Reading a nanobody interface on a DUF4298 protein

The surface covered by this binder is a stretch of helices on a bacterial DUF4298 domain-containing protein, where nonpolar side chains lie among glutamates and lysines. The binder is a nanobody with three binding loops, CDR1 to CDR3. All structures and outcomes here come from computation, and no affinity has been measured.

Target sequence: MKATLTIEEFPIIRDALKREMALLEAKLQLIKEEVNGFEKRFNMSSSKFIQDFEQGILGDDQAFFEWWGLVRGAIKLEEKMSKIKAVLSS

Starting nanobody: QVQLVESGGGLVQPGGRLRLSCAASGFDFRGSTMQWYRQSPGTERELVAAISAWGFLIDYGDSVKGRFTISRDNAKTTVYLEMNSLKPEDTATYYCSAKDGDRRYWGRGTQVTVSS

The predicted pose of the binder on its target:
Amino acid sequence: MKATLTIEEFPIIRDALKREMALLEAKLQLIKEEVNGFEKRFNMSSSKFIQDFEQGILGDDQAFFEWWGLVRGAIKLEEKMSKIKAVLSS
Amino acid sequence: QVQLVESGGGLVQPGGRLRLSCAASGFDFRGSTMQWYRQSPGTERELVAAISAWGFLIDYGDSVKGRFTISRDNAKTTVYLEMNSLKPEDTATYYCSAKDGDRRYWGRGTQVTVSS
């Protein structure tokens, strides 16, 4: 037998998810600031950078590996935040 | 009350360009994935472009990749679609859409017609 649970029926769980969301938002803001620095330095958007770097067009500058790691990390964080937001809205 | 108001559609020649805007209000725009869809008569509505709340996840339909660019201005709560190198096949009604958790909202659409 399974009981269907909603997030609104368990305030402790809802509050925990809201706190996790706030931590992820703060982390993503810090990543955004670093990524903006790379975008200004290389005069290139991160969406174009990812495509060109992963196709091997841009060469092997160490800054590009750092930039790539930040953008890929940010993408994973946004995906996690989207899932949490869906739960909090259900 | 949620509102998504598209503008910038019109008639344009092949090879031309248009810029669509979608002004949004009444929901958590800064926390929402924003999307453009399009639909021609007799076809299913198809995804044209999507941009995540923070802009790190951007996706395009295969037929528009490289020609269209989605962007957002969170201060103005507006999402944009820059359309370049337009083709007759791009003729459709273009819809702004927002996904806010489980809820999806739609605009009324703006017509884009590409013909000589």
């Amino acid at each position: 037998m399974k009981a269907t649970l909603t997030i609104e029926e368990f305030p402790i769980i809802r509050d925990a998810l809201k706190r996790e969301m706030a931590l992820l938002e703060a982390k993503l803001q810090l990543i955004k600031e670093e990524v903006n620095g790379f975008e200004k330095r290389f005069n290139m958007s991160s969406s174009k950078f990812i495509q060109d770097f992963e196709q091997g067009i841009l060469g092997d500058d160490q800054a590009f590996f750092e930039w790539w790691g930040l953008v890929r990390g940010a993408i994973k964080l946004e995906e996690k935040m989207s899932k949490i937001k869906a739960v909090l809205s259900s | 009350q949620v509102q998504l108001v598209e503008s910038g559609g019109g008639l344009v020649q092949p090879g031309g360009r248009l810029r669509l805007s979608c002004a949004a209000s009444g929901f958590d725009f800064r926390g929402s994935t924003m999307q453009w869809y399009r639909q021609s008569p007799g076809t299913e509505r198809e995804l044209v472009a999507a941009i995540s709340a923070w802009g790190f996840l951007i996706d395009y339909g295969d037929s528009v990749k490289g020609r269209f660019t989605i962007s957002r201005d969170n201060a103005k709560t507006t999402v944009y679609l820059e359309m370049n190198s337009l083709k007759p096949e791009d003729t459709a009604t273009y819809y702004c859409s927002a996904k806010d958790g489980d809820r999806r909202y739609w605009g009324r659409g703006t017509q884009v017609t590409v013909s000589s």

Residues are numbered sequentially along each chain, without an antibody numbering scheme. At the start, the binder's CDR2 sets W54 and F56 against the target around L28 and E78, while its D28 and D100 form salt bridges with target K85. Each candidate edits the reference, meaning the best design so far.

1. How does G31Y compare with the starting design in affinity? Prediction: It outperforms it and becomes the reference. In CDR1, glycine offers only a backbone hydrogen bond to target K85. Tyrosine lies against target M21, E25, M81 and K85 and hydrogen bonds to E25. Covering the methionines probably outweighs the losses elsewhere, which include the salt bridge from binder D28.

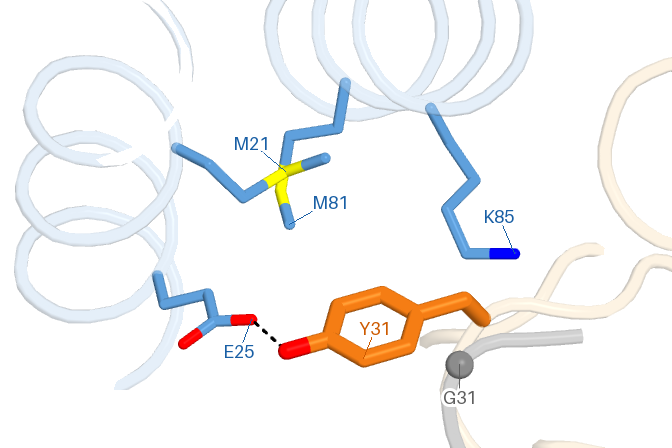
G31Y beside target M21, E25, M81 and K85, with the old side chain gray, the new one orange and target residues blue. Dashes in these pictures mark polar contacts in a single prediction; some don't hold up in repeat predictions, and the text doesn't count them.

2. Would W54F+G101W compromise the binder's hold? Prediction: Unlikely; the hold probably tightens, and both edits carry forward. In CDR2, the smaller ring keeps target L28, Q29 and E78, trading K32 for E25 and M81. In CDR3, tryptophan reaches target K85, L88 and S89, where glycine only grazes K85, although binder D100 loses its salt bridge. This pair alone cannot show which edit helps.

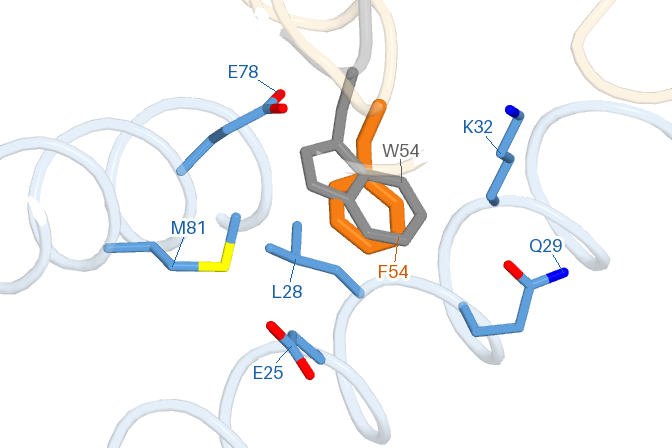
W54F among target E25, L28, Q29, K32, E78 and M81.

3. Where does A53Q+L57K stand in binding the target? Prediction: Ahead of the reference, so both CDR2 edits stay. Alanine bonds to target E78 only through its own backbone, whereas glutamine hydrogen bonds to target S82 and the backbone of E78 and rests on M81. Leucine at 57 lies against target E78 and E79, while lysine meets I75. Binder R30 also gains a salt bridge to target E25. Polar side chains plausibly suit this region, but the credit is shared.

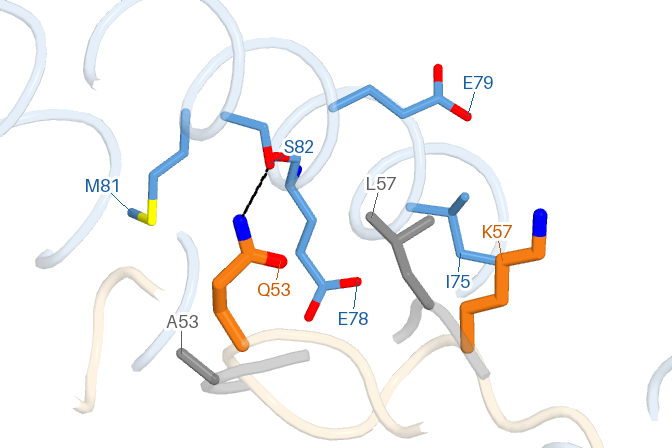
L57K and A53Q near target I75, E78, E79, M81 and S82.

4. How does R30N+Y31R compare in affinity? Prediction: It falls short of the reference. Asparagine at 30 drops the salt bridge to target E25 and finds no lasting partner. Arginine at 31 gives up the tyrosine's contacts with target M21, E25, M81 and K85, leaving a backbone hydrogen bond to K85. Uncovering the methionines is a plausible cost, though either edit could contribute.

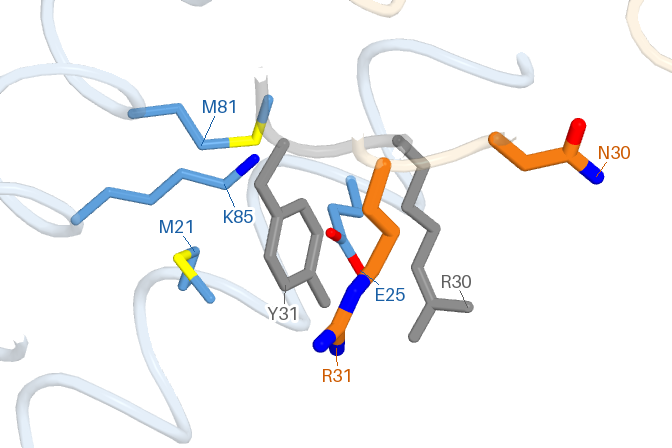
Y31R and R30N near target M21, E25, M81 and K85.

5. Would F54L+W101F weaken the hold? Prediction: Yes, probably severely. In the reference, binder F54 lies against target E25, L28, Q29 and M81, and binder W101 now touches A86. The candidate yields no reliable model of the complex, so there are no new contacts to interpret. Losing the flat ring at 54 may matter, but the edits cannot be separated.

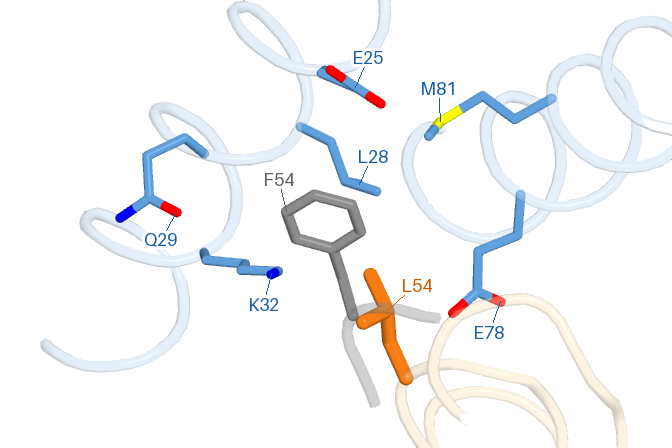
F54L with target E25, L28, Q29, K32, E78 and M81.

6. Where does W101G stand in binding? Prediction: Ahead of the reference, which it replaces. Tryptophan rests on target A86, while the restored glycine just brushes S82, K85 and A86. The contacts do not explain the gain, though CDR3 may settle more easily without a side chain here. The reversal hints that W54F was the useful edit in candidate 2.

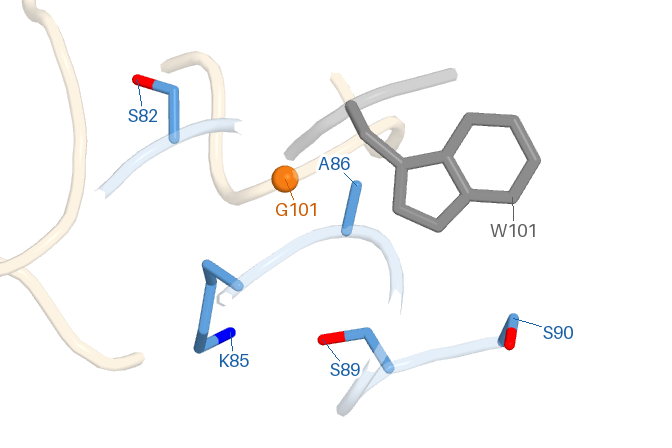
W101G near target S82, K85, A86, S89 and S90.

7. How does F54A compare in affinity? Prediction: It falls short of the reference. Alanine keeps the backbone hydrogen bonds to target K32 and E78 and still touches L28, but cannot reach E25, Q29 or M81. With those bonds intact, the loss probably reflects the surface that the ring covered.

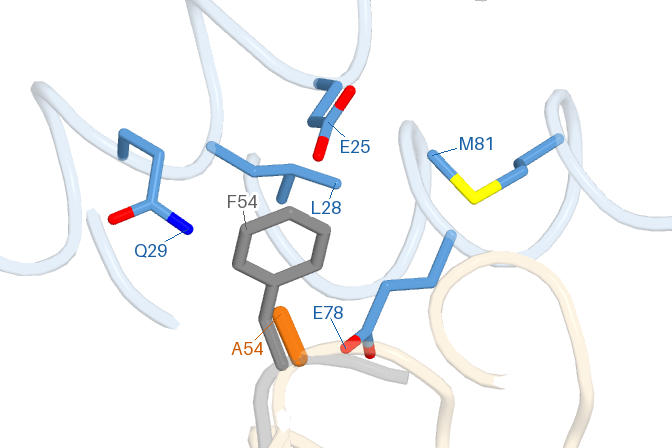
F54A among target E25, L28, Q29, E78 and M81.

8. Would F54Y compromise the hold? Prediction: Unlikely; the hold probably stays about the same, and the reference keeps F54. Tyrosine retains target L28 and M81 and the same backbone hydrogen bonds, while letting go of E25 and Q29. A flat ring against the nonpolar residues seems to be what counts, and the hydroxyl brings no evident benefit.

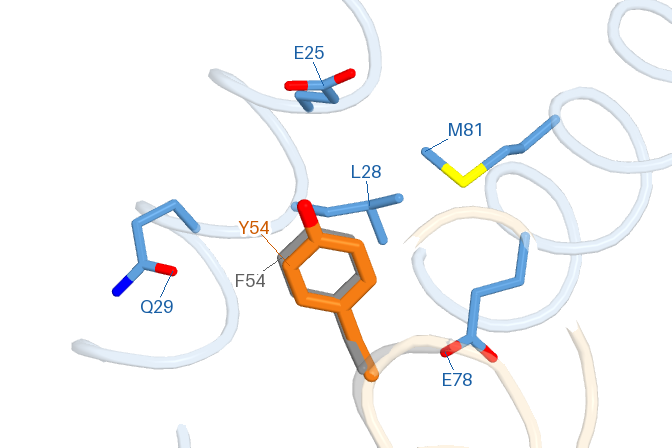
F54Y among target E25, L28, Q29, E78 and M81.

9. Where does K57R+D100F stand in binding? Prediction: Far behind the reference. Arginine keeps the positive charge of the lysine that meets target I75, but has a broader tip. Phenylalanine removes the charge that pairs binder D100 with target K85. No trustworthy bound arrangement emerges, so neither edit can be singled out.

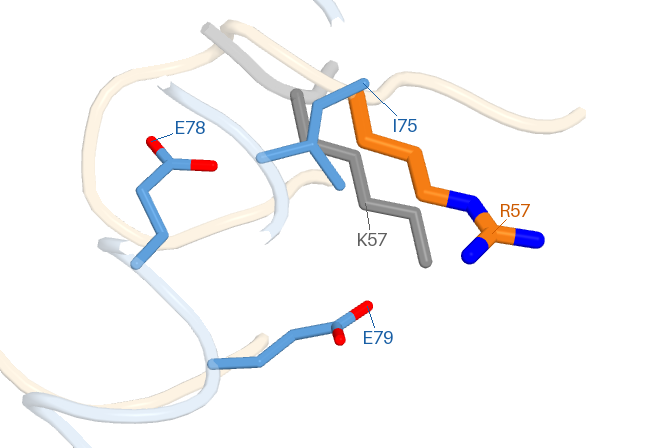
K57R near target I75, E78 and E79.

10. How does Y31N+S52G compare in affinity? Prediction: It falls far short of the reference. Asparagine preserves the hydrogen bond to target E25 but loses M21, M81 and K85. Glycine at 52, in CDR2, lacks the hydroxyl with which serine bonds to target E78. Binder R30 also loses its salt bridge. Both edits remove something, and the surviving bond to E25 apparently cannot compensate.

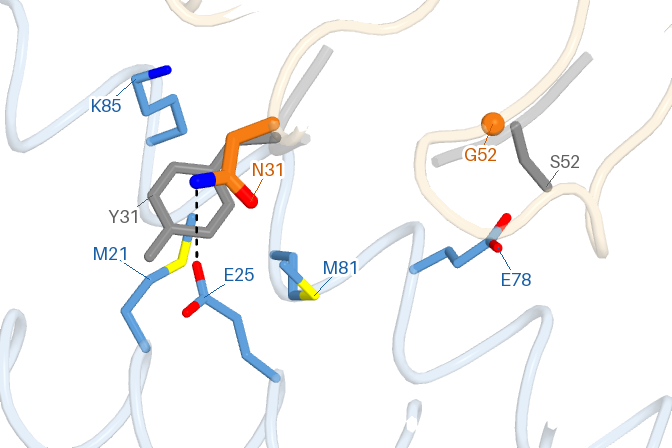
Y31N and S52G near target M21, E25, E78, M81 and K85.

11. Would R30H loosen the hold? Prediction: Unlikely; it probably changes little, and R30 stays. Arginine forms a salt bridge with target E25, whereas histidine only skims E25 and M81. The bridge therefore seems dispensable, perhaps because water competes for both charges. This makes Y31R the likelier source of the loss in candidate 4.

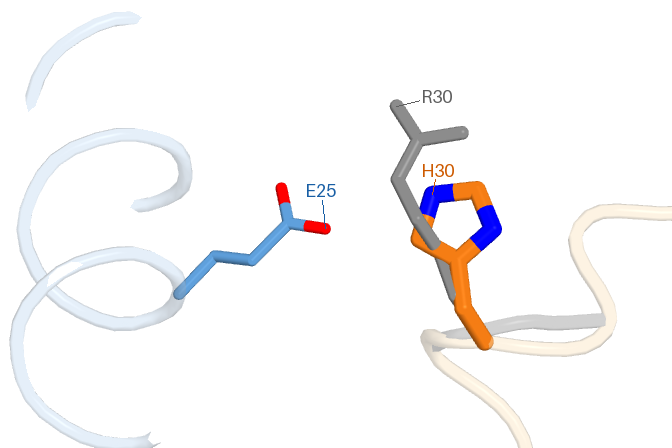
R30H beside target E25.

12. Where does Y31V stand in binding? Prediction: Behind the reference. Valine still touches target M21, M81 and K85 but cannot hydrogen bond to E25, and binder D28 loses close packing with K85. Asparagine kept only the bond and valine keeps only the packing, which suggests that tyrosine suits this site by supplying both.

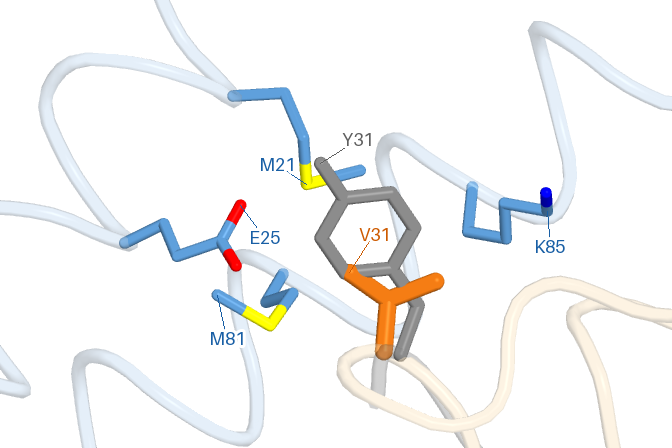
Y31V among target M21, E25, M81 and K85.

13. How does D28K+K57R compare in affinity? Prediction: It falls far short of the reference. In CDR1, lysine replaces the aspartate paired with target K85, breaking the salt bridge and leaving only a glancing contact. Arginine at 57 trades firm contact with target I75 for faint ones with I75, E78 and E79. Repulsion between the lysines is plausible, but K57R also appears in candidate 9 and may contribute to both losses.

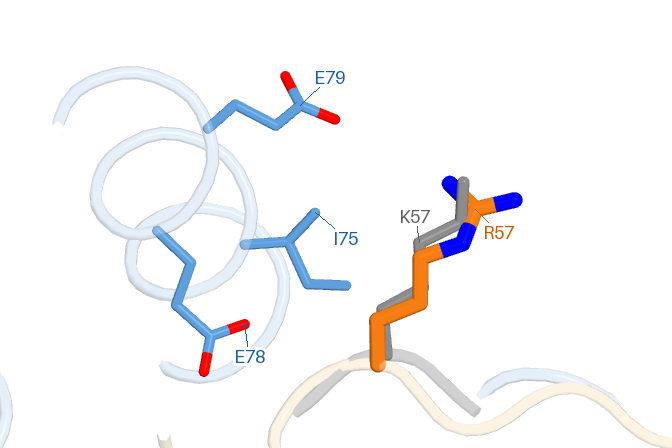
K57R alongside target I75, E78 and E79.

14. Would G101D compromise the hold? Prediction: Yes, it likely weakens it. Glycine lightly touches target S82, K85 and A86. Aspartate makes no persistent contact, despite the positive charge on K85, and binder D28 loses its packing with that lysine. Since tryptophan also trails glycine, this loop position may favor minimal bulk or a flexible backbone.

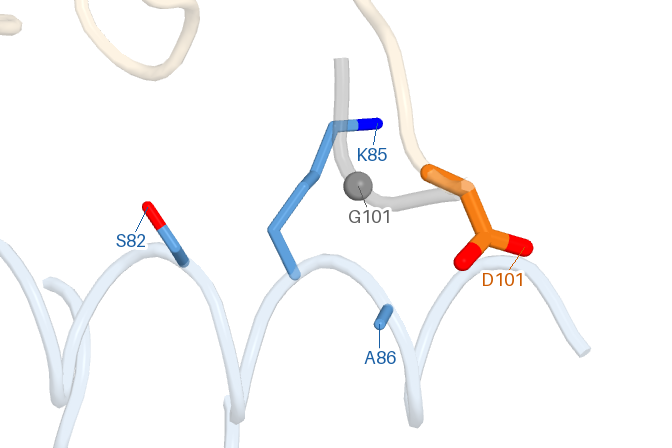
G101D near target S82, K85 and A86.

15. Where does D28S+K57I stand in binding? Prediction: Far behind the reference. Serine gives up the salt bridge to target K85 without gaining another partner. Isoleucine at 57 leaves target I75 for E78 and E79, setting a nonpolar group against acidic residues. Binder Y31 also slips off target M81 and K85. Either edit could be costly, and this time no like charges are introduced.

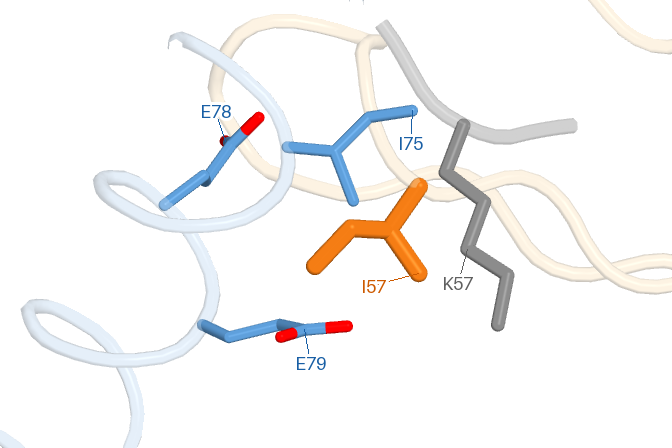
K57I near target I75, E78 and E79.

16. How does F56W compare in affinity? Prediction: It falls far short of the reference. This CDR2 phenylalanine nestles among target L28, I31, K32, V35, V71, A74 and E78. Tryptophan keeps most of these and adds I75, but loses L28. Nearby, binder Q53 leaves target M81, and binder F54 loses Q29 and its backbone bond to K32. The larger ring probably fits the largely nonpolar pocket poorly and displaces the loop.

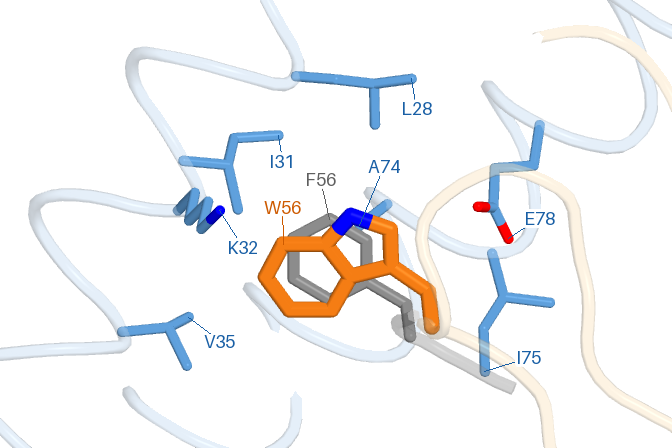
F56W among target L28, I31, K32, V35, A74, I75 and E78.

17. Would F54I weaken the hold? Prediction: Yes, probably by a wide margin. Isoleucine touches target L28 and E78 but loses E25, Q29, M81 and the backbone bond to K32. CDR1 suffers too, with binder R30 losing its salt bridge and Y31 leaving target M21. Alanine costs less, so missing surface cannot be the whole explanation; branching close to the backbone may shift how the loops sit.

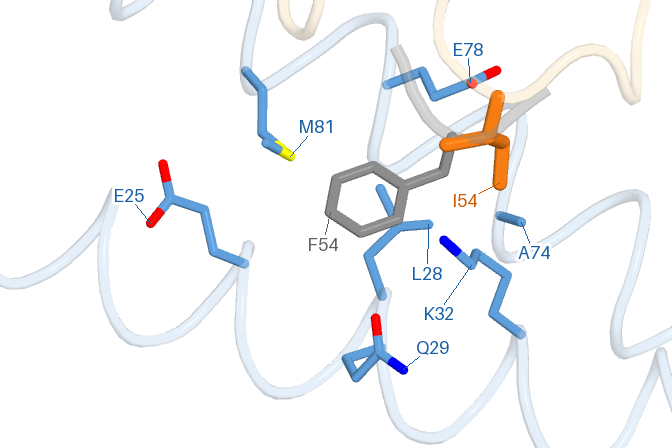
F54I among target E25, L28, Q29, K32, A74, E78 and M81.

18. Where does Q53S+D100V stand in binding? Prediction: Far behind the reference. Serine is probably too short to span target E78, M81 and S82 as glutamine does, and valine cannot replace the salt bridge to target K85. The complex cannot be modelled with confidence, so these explanations remain inferences and the blame is unassigned.

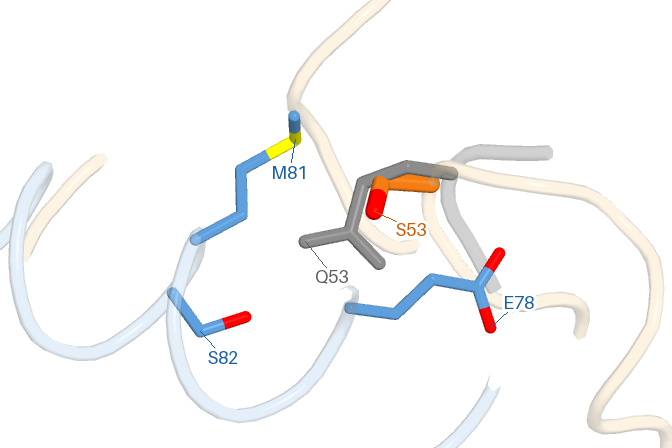
Q53S, laid onto the earlier design's pose, near target E78, M81 and S82.

The best design overall is candidate 6, which carries G31Y+A53Q+W54F+L57K, with position 101 back to glycine. It is predicted to bind far better than the start, and its interface is modelled with confidence.

Final nanobody: QVQLVESGGGLVQPGGRLRLSCAASGFDFRYSTMQWYRQSPGTERELVAAISQFGFKIDYGDSVKGRFTISRDNAKTTVYLEMNSLKPEDTATYYCSAKDGDRRYWGRGTQVTVSS

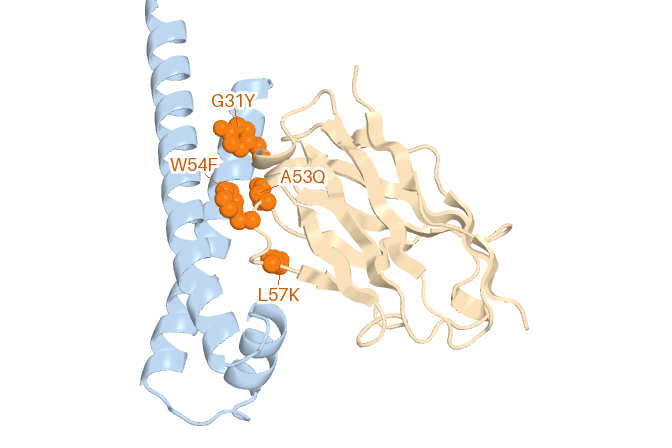
The final complex, with the target pale blue, the binder pale orange and side chains that differ from the start as orange spheres.

For this target, the predictions favor a binder built around aromatic rings of the right size. Binder position 56 prefers phenylalanine to tryptophan in the pocket lined by target L28, I31, V35, V71 and A74. Position 54 takes phenylalanine or tyrosine against target L28 and M81. Position 31 favors tyrosine, which covers target M21 and M81 while hydrogen bonding to E25.

Around these rings, the favored design keeps binder D28 and D100 paired with target K85, S52 and Q53 bonded around target E78 and S82, and K57 against target I75. These binder positions were only edited in pairs, so their individual worth is less certain. Binder position 30 tolerates histidine in place of arginine, while 101 does best as glycine. The predictions argue against aliphatic side chains at 54, especially isoleucine, against losing the ring at 31 or enlarging it at 56, and against tryptophan or aspartate at 101.